# Mutational analysis of a minibinder against [citrate [pro-3S]-lyase] ligase

The target was [citrate [pro-3S]-lyase] ligase from Enterobacterales.

Target sequence: MDTVFSLINRSDHQQIAEITRFLRANDLNIDTTVEVFITVSRNEKLLACGGIAGNIIKCVAISEQVRGEGLALTLATELVNLAYERHHSHLFIYTKTKNESLFKACGFYPIASVPDIVVLMENSDCRLSRYAKQLSQLRQPGQKGSPTP

Starting binder sequence: SKAANIAFAKATIKYLLRQLREAGAGPNGLEFDDDDEEGNERVRRAYENLMRKLKRYEEDEDEDDEEAEQELNRAQDRFISLVARKLKRLPERQ

This is the structural model for those sequences.
């Protein structure tokens, strides 16, 4: 079994074309904001991929034949690690809802969705709702908190 | 699908504006009471641009306009990033 993980820069036009076809076969359009992809191939056939656009993971497609294997979780982990290595600590994921449990296993939490179609997730350690609540508690005005005009 | 993309953008905007309102940015989510005027303006501009791109995308009769979809996606990504940056910078836990 010859499984290969590869890092594909958006400038690699031949690999990007192959990724585009794979994404379309999985009902996804490639997103030109993606800077780099990780691909999973076996016997020169593309089985899964995912991309990173800044702090946002997107364009995740996983063929059904590998979903029951550890390869999908490995891909998700490698995408998250790569985003951290690129100096992003607050991460977001756009993905199909069938991938939600995979990224929950990586420490992500859903925050917006179109049911049964797509979900937006964020990493649990850096949740916007937590930051907003902390700010709200620190900024609660007393009776004298009103600013002058 | 296009309809799903529109619904998803709206759900994302609703969530982000809710977080901004909860953090004290006023009833519209964009009225920050701090001294970071440039950061506040960037968030407001990113919101306005996202709403403009969404409206154009909604009104676009071409179901397969990939350029319009990319413009919407870029505006969404920008707004997400600026909101996240704003909330993490205000005020620091020390």
């Amino acid at each position: 079994m010859d499984t290969v993980f590869s890092l594909i820069n958006r400038s690699d036009h031949q690999q990007i074309a192959e990724i585009t076809r794979f994404l379309r076969a999985n009902d996804l359009n490639i997103d030109t904001t993606v800077e780099v992809f990780i691909t999973v191939s076996r016997n020169e056939k593309l089985l899964a991929c995912g991309g990173i656009a800044g702090n946002i993971i997107k364009c995740v497609a996983i063929s059904e034949q590998v979903r029951g294997e550890g390869l999908a979780l490995t891909l998700a982990t490698e995408l998250v690690n790569l985003a951290y290595e690129r100096h992003h600590s607050h991460l977001f994921i756009y993905t199909k809802t069938k991938n939600e449990s995979l990224f929950k296993a990586c420490g992500f939490y859903p925050i917006a969705s179109v049911p049964d179609i797509v979900v937006l997730m964020e990493n649990s350690d850096c949740r916007l709702s937590r930051y907003a609540k902390q700010l709200s508690q620190l900024r609660q005005p007393g009776q004298k908190g009103s600013p002058t005009p | 699908s296009k309809a799903a993309n529109i619904a998803f953008a709206k759900a994302t905007i609703k969530y982000l504006l809710r977080q901004l309102r909860e953090a004290g940015a006023g009833p519209n989510g964009l009225e920050f009471d701090d001294d970071d005027e440039e950061g506040n303006e960037r968030v407001r501009r990113a919101y306005e641009n996202l709403m403009r791109k969404l409206k154009r995308y909604e009104e676009d009769e071409d179901e397969d306009d990939e350029e319009a979809e990319q413009e919407l996606n870029r505006a969404q990504d920008r707004f997400i990033s600026l909101v996240a940056r704003k909330l993490k910078r205000l005020p620091e836990r020390q």

All structures and binding effects described here were predicted by computation, and none was measured experimentally.

## 1. K88R

The binder mutation K88R was predicted to be neutral and was not kept. Arginine at this helix 3 position still lay against target Y131, but hydrogen-bonded to it instead of target S89, apparently an even exchange.

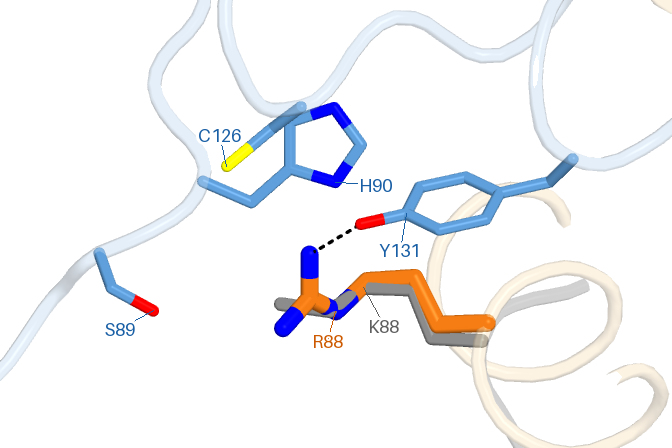
K88R (old side chain gray, new orange) with target S89, H90 and Y131 (blue). Only one of the repeated predictions is pictured each time, with dashes for its possible hydrogen bonds; the text goes by what most predictions agree on, which may be fewer bonds.

## 2. Q19H

Q19H, in helix 1, ranked lower than the starting design. Histidine kept the contact with target S129 and also reached L128, while binder Y15 gained a hydrogen bond to target E122. These gains did not explain the decline.

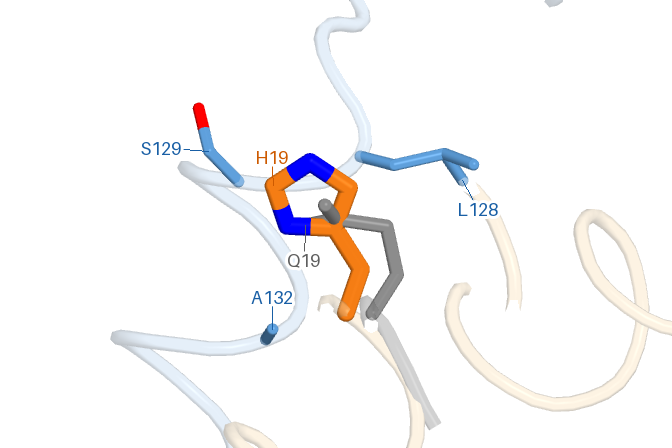
Q19H with target L128, S129 and A132.

## 3. A23D+E69A+I80L+A84L

A23D+E69A+I80L+A84L was predicted to be strongly deleterious, and the binder could not be placed reliably. Binder A23 had faced target A132 and L135, E69 had hydrogen-bonded to target N29, and I80 and A84 had adjoined target F92. A charge beside nonpolar residues, a lost bond or crowding could each have contributed.

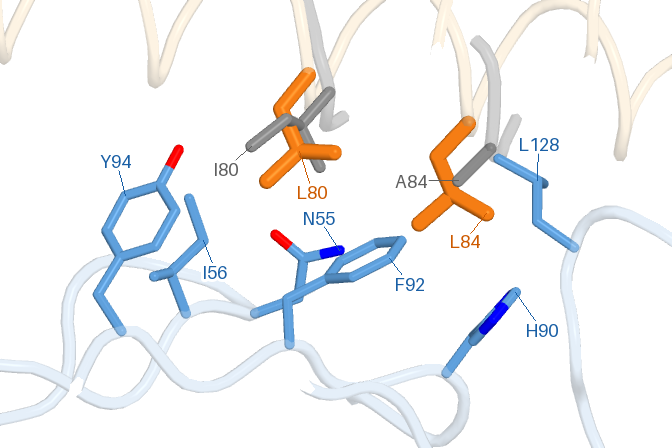
I80L+A84L with target I56, H90, F92 and Y94.

## 4. L87V

L87V, in helix 3, was expected to reduce affinity. Valine still touched target L128 and added Y131, but binder Y15, E22 and A23 lost contact with target L128, A132 and L135, respectively. The shorter, β-branched side chain may have altered how helix 1 was seated.

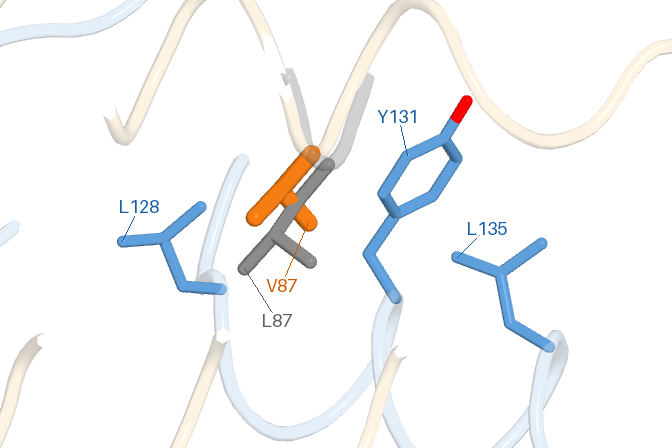
L87V with target L128, Y131 and L135.

## 5. D34Q

The loop mutation D34Q ranked about level with the starting design and was not retained. Aspartate had grazed target R139, whereas glutamine found no lasting partner. The backbone of binder G24 gained a hydrogen bond to target R139, perhaps offsetting packing lost at binder E22 and P91.

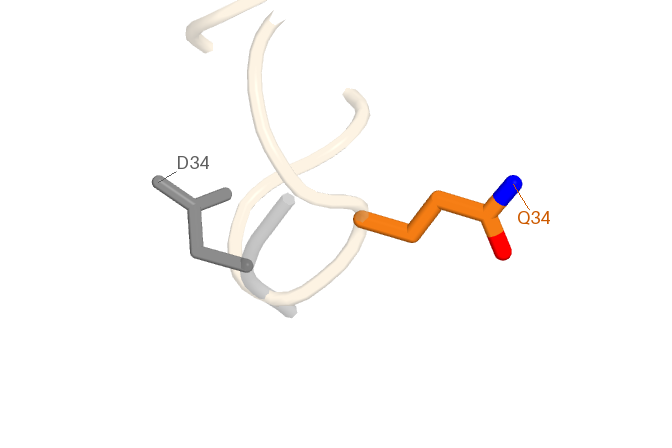
D34Q, with no target residue near enough to be drawn.

## 6. A23G+D34E+D77E+P91G

A23G+D34E+D77E+P91G was predicted to destabilize the complex severely. The glycines gave up most of their positions' packing around target L135 and may have loosened the helices, while binder E34 made no persistent contact. Binder E77 preserved the salt bridge to target K58, but its negative charge lay close to target D31. No single cause was isolated.

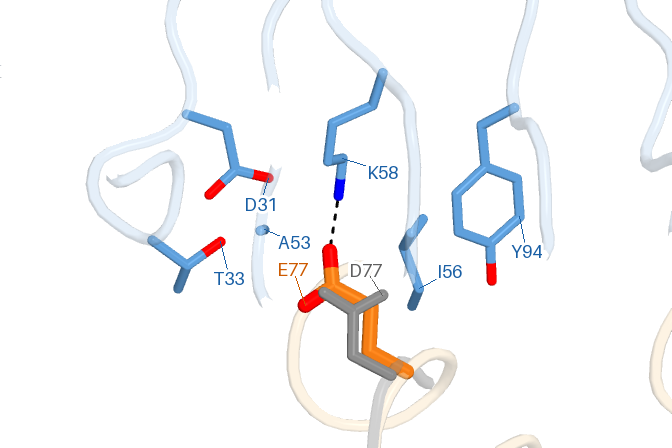
D77E with target D31, I56 and K58.

## 7. L16Y+D34M+L87Y+K88G

L16Y+D34M+L87Y+K88G ranked far lower and gave no dependable model of the complex. Binder L87 and, marginally, L16 had touched target L128, where tyrosines may have been too bulky. K88G also removed a side chain that had engaged target S89 and Y131.

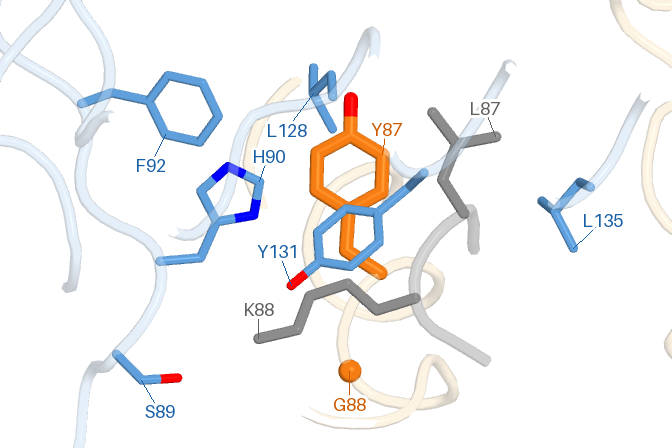
L87Y+K88G superimposed on the earlier design's pose, with target S89, L128 and Y131.

## 8. E22A+I80L

E22A+I80L was predicted to be beneficial and became the best design so far. Binder A22 only brushed target A132, against which glutamate had rested, and L80 touched target F92 and Y94 as isoleucine had. Leucine may have fitted these rings better, and both new residues favor helices, but the contacts did not reveal which mutation mattered.

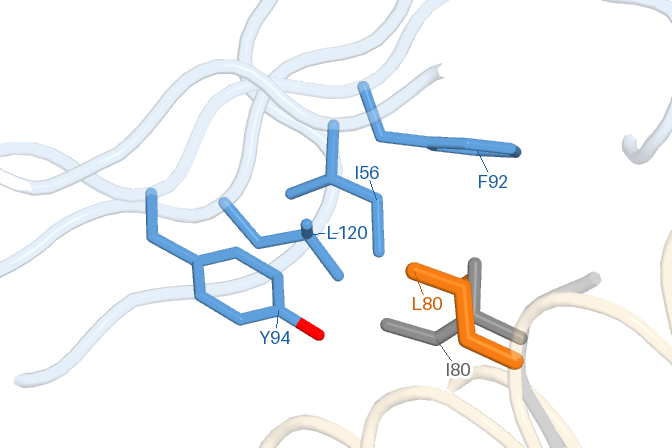
I80L with target I56, F92, Y94 and L120.

## 9. F8L

F8L, in helix 1, was expected to enhance affinity and was carried forward with E22A+I80L. On the target's strands, leucine retained Y94, V114, V118 and V119, released L120 and reached A112 and S113. Binder L80 moved from target Y94 to L120, while binder Q76 engaged target Y94. The smaller hydrophobic side chain plausibly let both helices settle more favorably on this largely nonpolar surface.

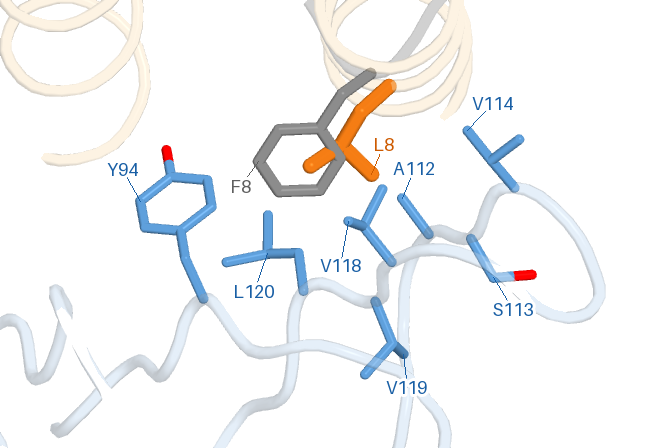
F8L with target Y94, A112, S113, V114, V118 and L120.

## 10. L8V+Q19E+E66Q+L80M

L8V+Q19E+E66Q+L80M ranked far below the best design so far. Valine reached only target Y94 and V118, and E66Q abolished the salt bridge to target R24. These losses probably outweighed the broader contacts of binder E19 and M80, although those mutations may themselves have been unfavorable.

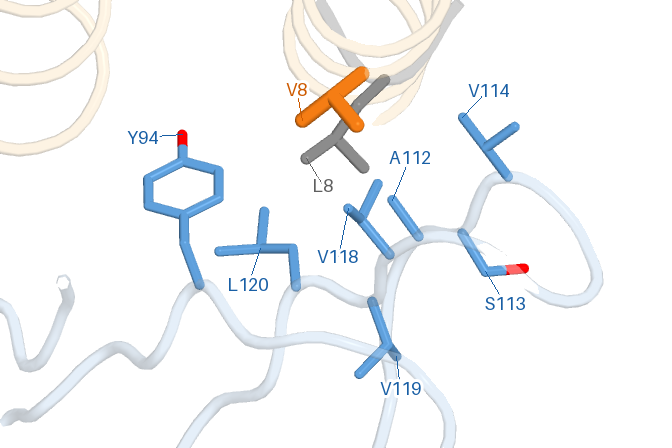
L8V with target Y94, V114 and V118.

## 11. L8P

L8P was predicted to be deleterious. Proline touched only target V114 and V118, and binder D77 lost its hydrogen bond to target Y94. Poorer coverage of the strands was a likely cause, along with proline's tendency to distort helices.

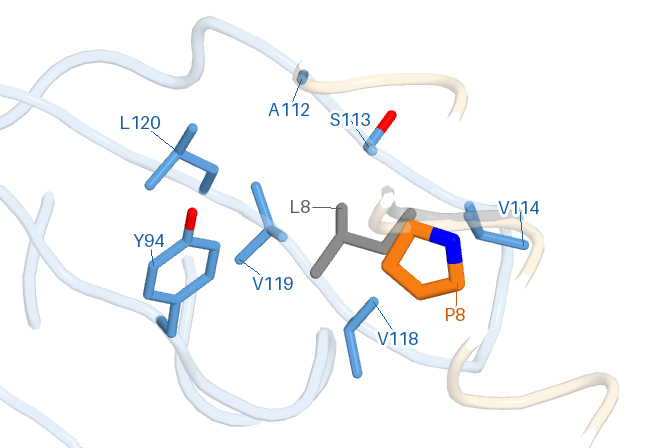
L8P with target Y94, A112, V114 and V118.

## 12. A23Y+L80M

The design carrying A23Y+L80M ranked lower. Tyrosine kept target L135, lost A132 and formed a backbone hydrogen bond to R139. Methionine added target Y94 to F92 and L120. The contacts offered no clear explanation, although confining a flexible methionine can carry a cost.

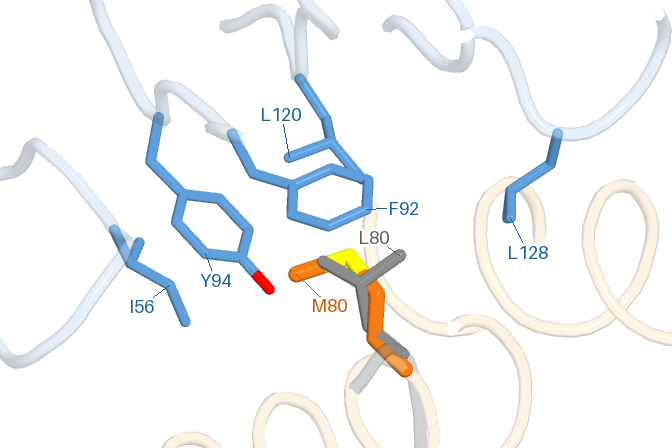
L80M with target F92, Y94 and L120.

## 13. D33Y+A84F

D33Y+A84F was expected to reduce affinity sharply. Binder loop position 33 had no stable partner before or after. In helix 3, alanine had sat against target F92, whereas phenylalanine lay against H90, L128 and Y131. Binder L8 and L80 lost target V114 and L120, respectively, suggesting that the ring pushed the binder away from the strands.

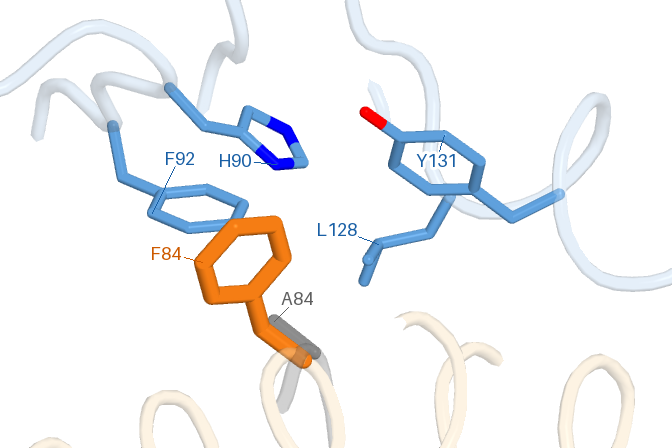
A84F with target H90, F92, L128 and Y131.

## 14. T12I+L80I

T12I+L80I was predicted to be neutral and was not adopted. Binder I12 touched target L120 as threonine had, while I80 kept target F92 but lost L120. A gain from the more hydrophobic residue 12 may have cancelled a loss at 80, or both effects may have been small.

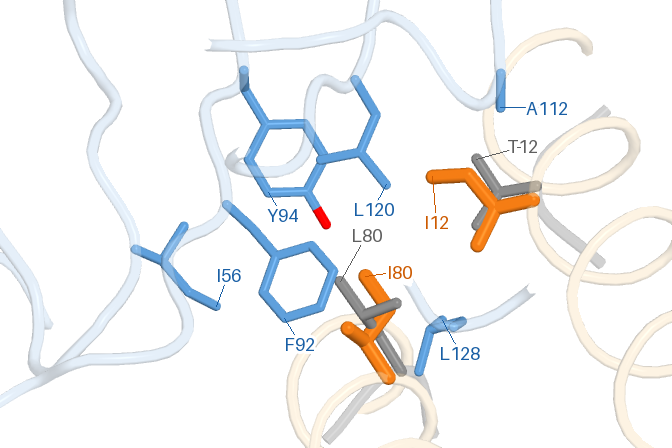
T12I+L80I with target F92, Y94 and L120.

## 15. Q19R+E69S

For Q19R+E69S, a large destabilization of the complex was predicted. Arginine left target S129 for a salt bridge with E122, and the short serine lost glutamate's hydrogen bond and packing with target N29. The binder shifted, and its Q70 no longer hydrogen-bonded to target D31. The new salt bridge apparently failed to compensate, or itself drew the binder out of position.

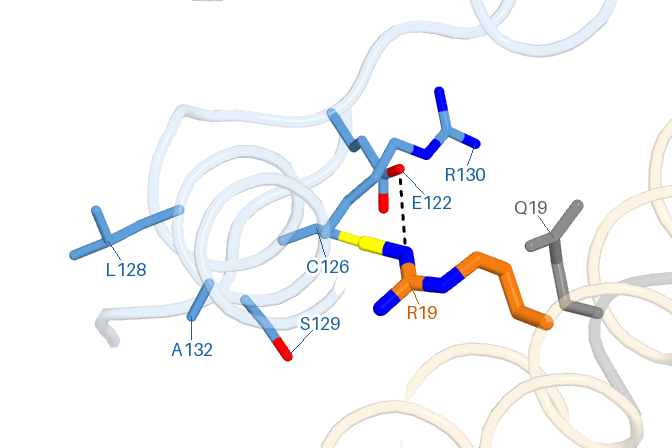
Q19R with target E122, L128 and S129.

## 16. Y15D+D33E+L87V+K88D

Y15D+D33E+L87V+K88D ranked much lower. Binder D15 placed a charge against nonpolar target I111, and V87 left target L128, A132 and L135 for R127. Binder D88 exchanged target Y131 for H90 and a salt bridge with R127, while binder E33 remained unengaged. The binder moved as a whole, and the new polar contacts probably could not replace the lost hydrophobic packing.

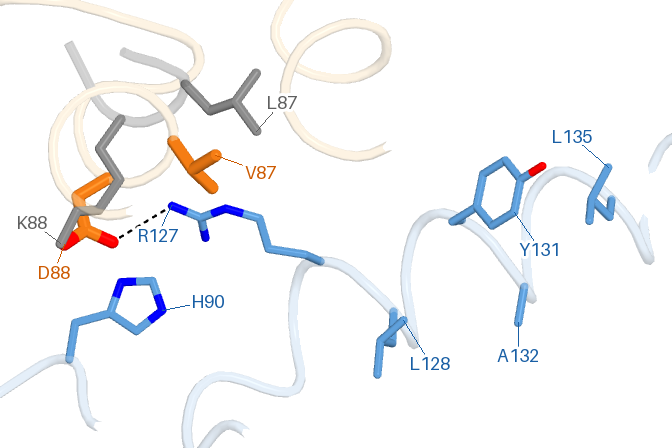
L87V+K88D with target H90, R127, L128 and Y131.

## 17. T12I+S81N+K88R+P91L

T12I+S81N+K88R+P91L was predicted to stabilize the complex and was kept. Binder I12 stayed on target L120, while N81 and R88 gained hydrogen bonds to target N55 and H90, respectively. Binder L91 covered target Y131 as well as L135, and binder Q94 reached target L138. Replacing proline may also have steadied the end of helix 3. T12I and K88R had appeared in neutral designs, hinting at S81N or P91L as the source of the gain, but neither was tested alone.

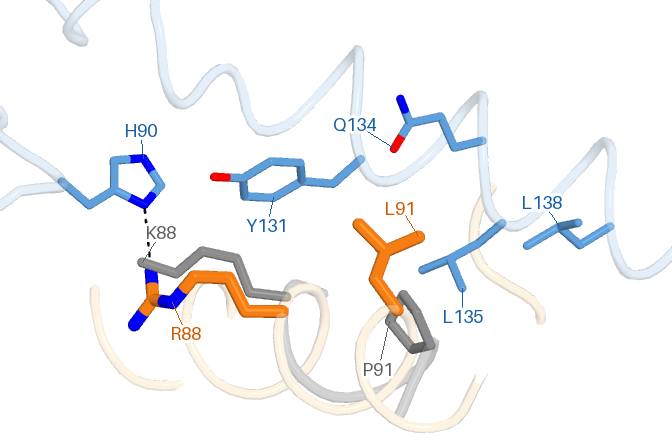
K88R+P91L with target H90, Y131, L135 and L138.

## Final design and target preferences

The best design overall carried F8L+T12I+E22A+I80L+S81N+K88R+P91L and ranked far higher than the starting design.

Final binder sequence: SKAANIALAKAIIKYLLRQLRAAGAGPNGLEFDDDDEEGNERVRRAYENLMRKLKRYEEDEDEDDEEAEQELNRAQDRFLNLVARKLRRLLERQ

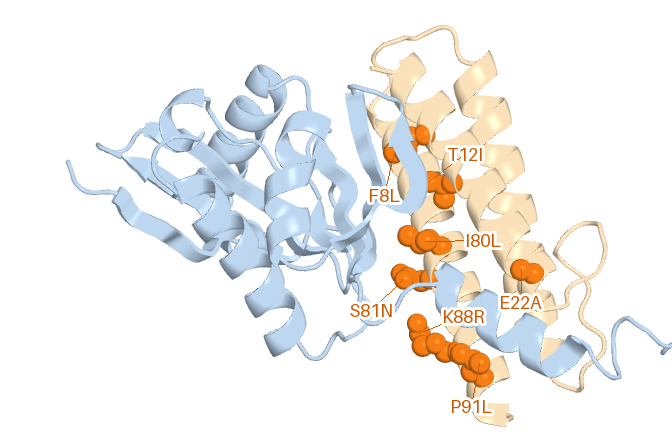
The final complex, with the target pale blue, the binder pale orange and side chains that differ from the start as orange spheres.

The predictions favored medium-sized aliphatic side chains against the target's strands. The clearest case was binder position 8, where leucine outranked phenylalanine and proline in single mutations. Evidence from combinations supported leucine at 80, isoleucine or threonine at 12 and a small alanine at 84, around target F92 and L120. Against the target helix bearing L128, Y131 and L135, leucine was preferred to valine at binder position 87, and the best design also used Y15, A23 and L91.

Polar contacts completed the favored interface. Binder E66 and D77 formed salt bridges with target R24 and K58, and binder E69, Q70, Q76, N81 and R88 hydrogen-bonded to target N29, T32, Y94, N55 and H90, respectively. Glutamine remained the best residue tried at binder position 19.

The predictions argued against shortening binder L8 or L87 and against histidine at 19. Less certainly, because the mutations came in groups, they disfavored aromatic bulk at 84 or 87, methionine at 80, charge at 15, 19 or 23, glycine in the contacting helices, and loss of the glutamates at 66 and 69.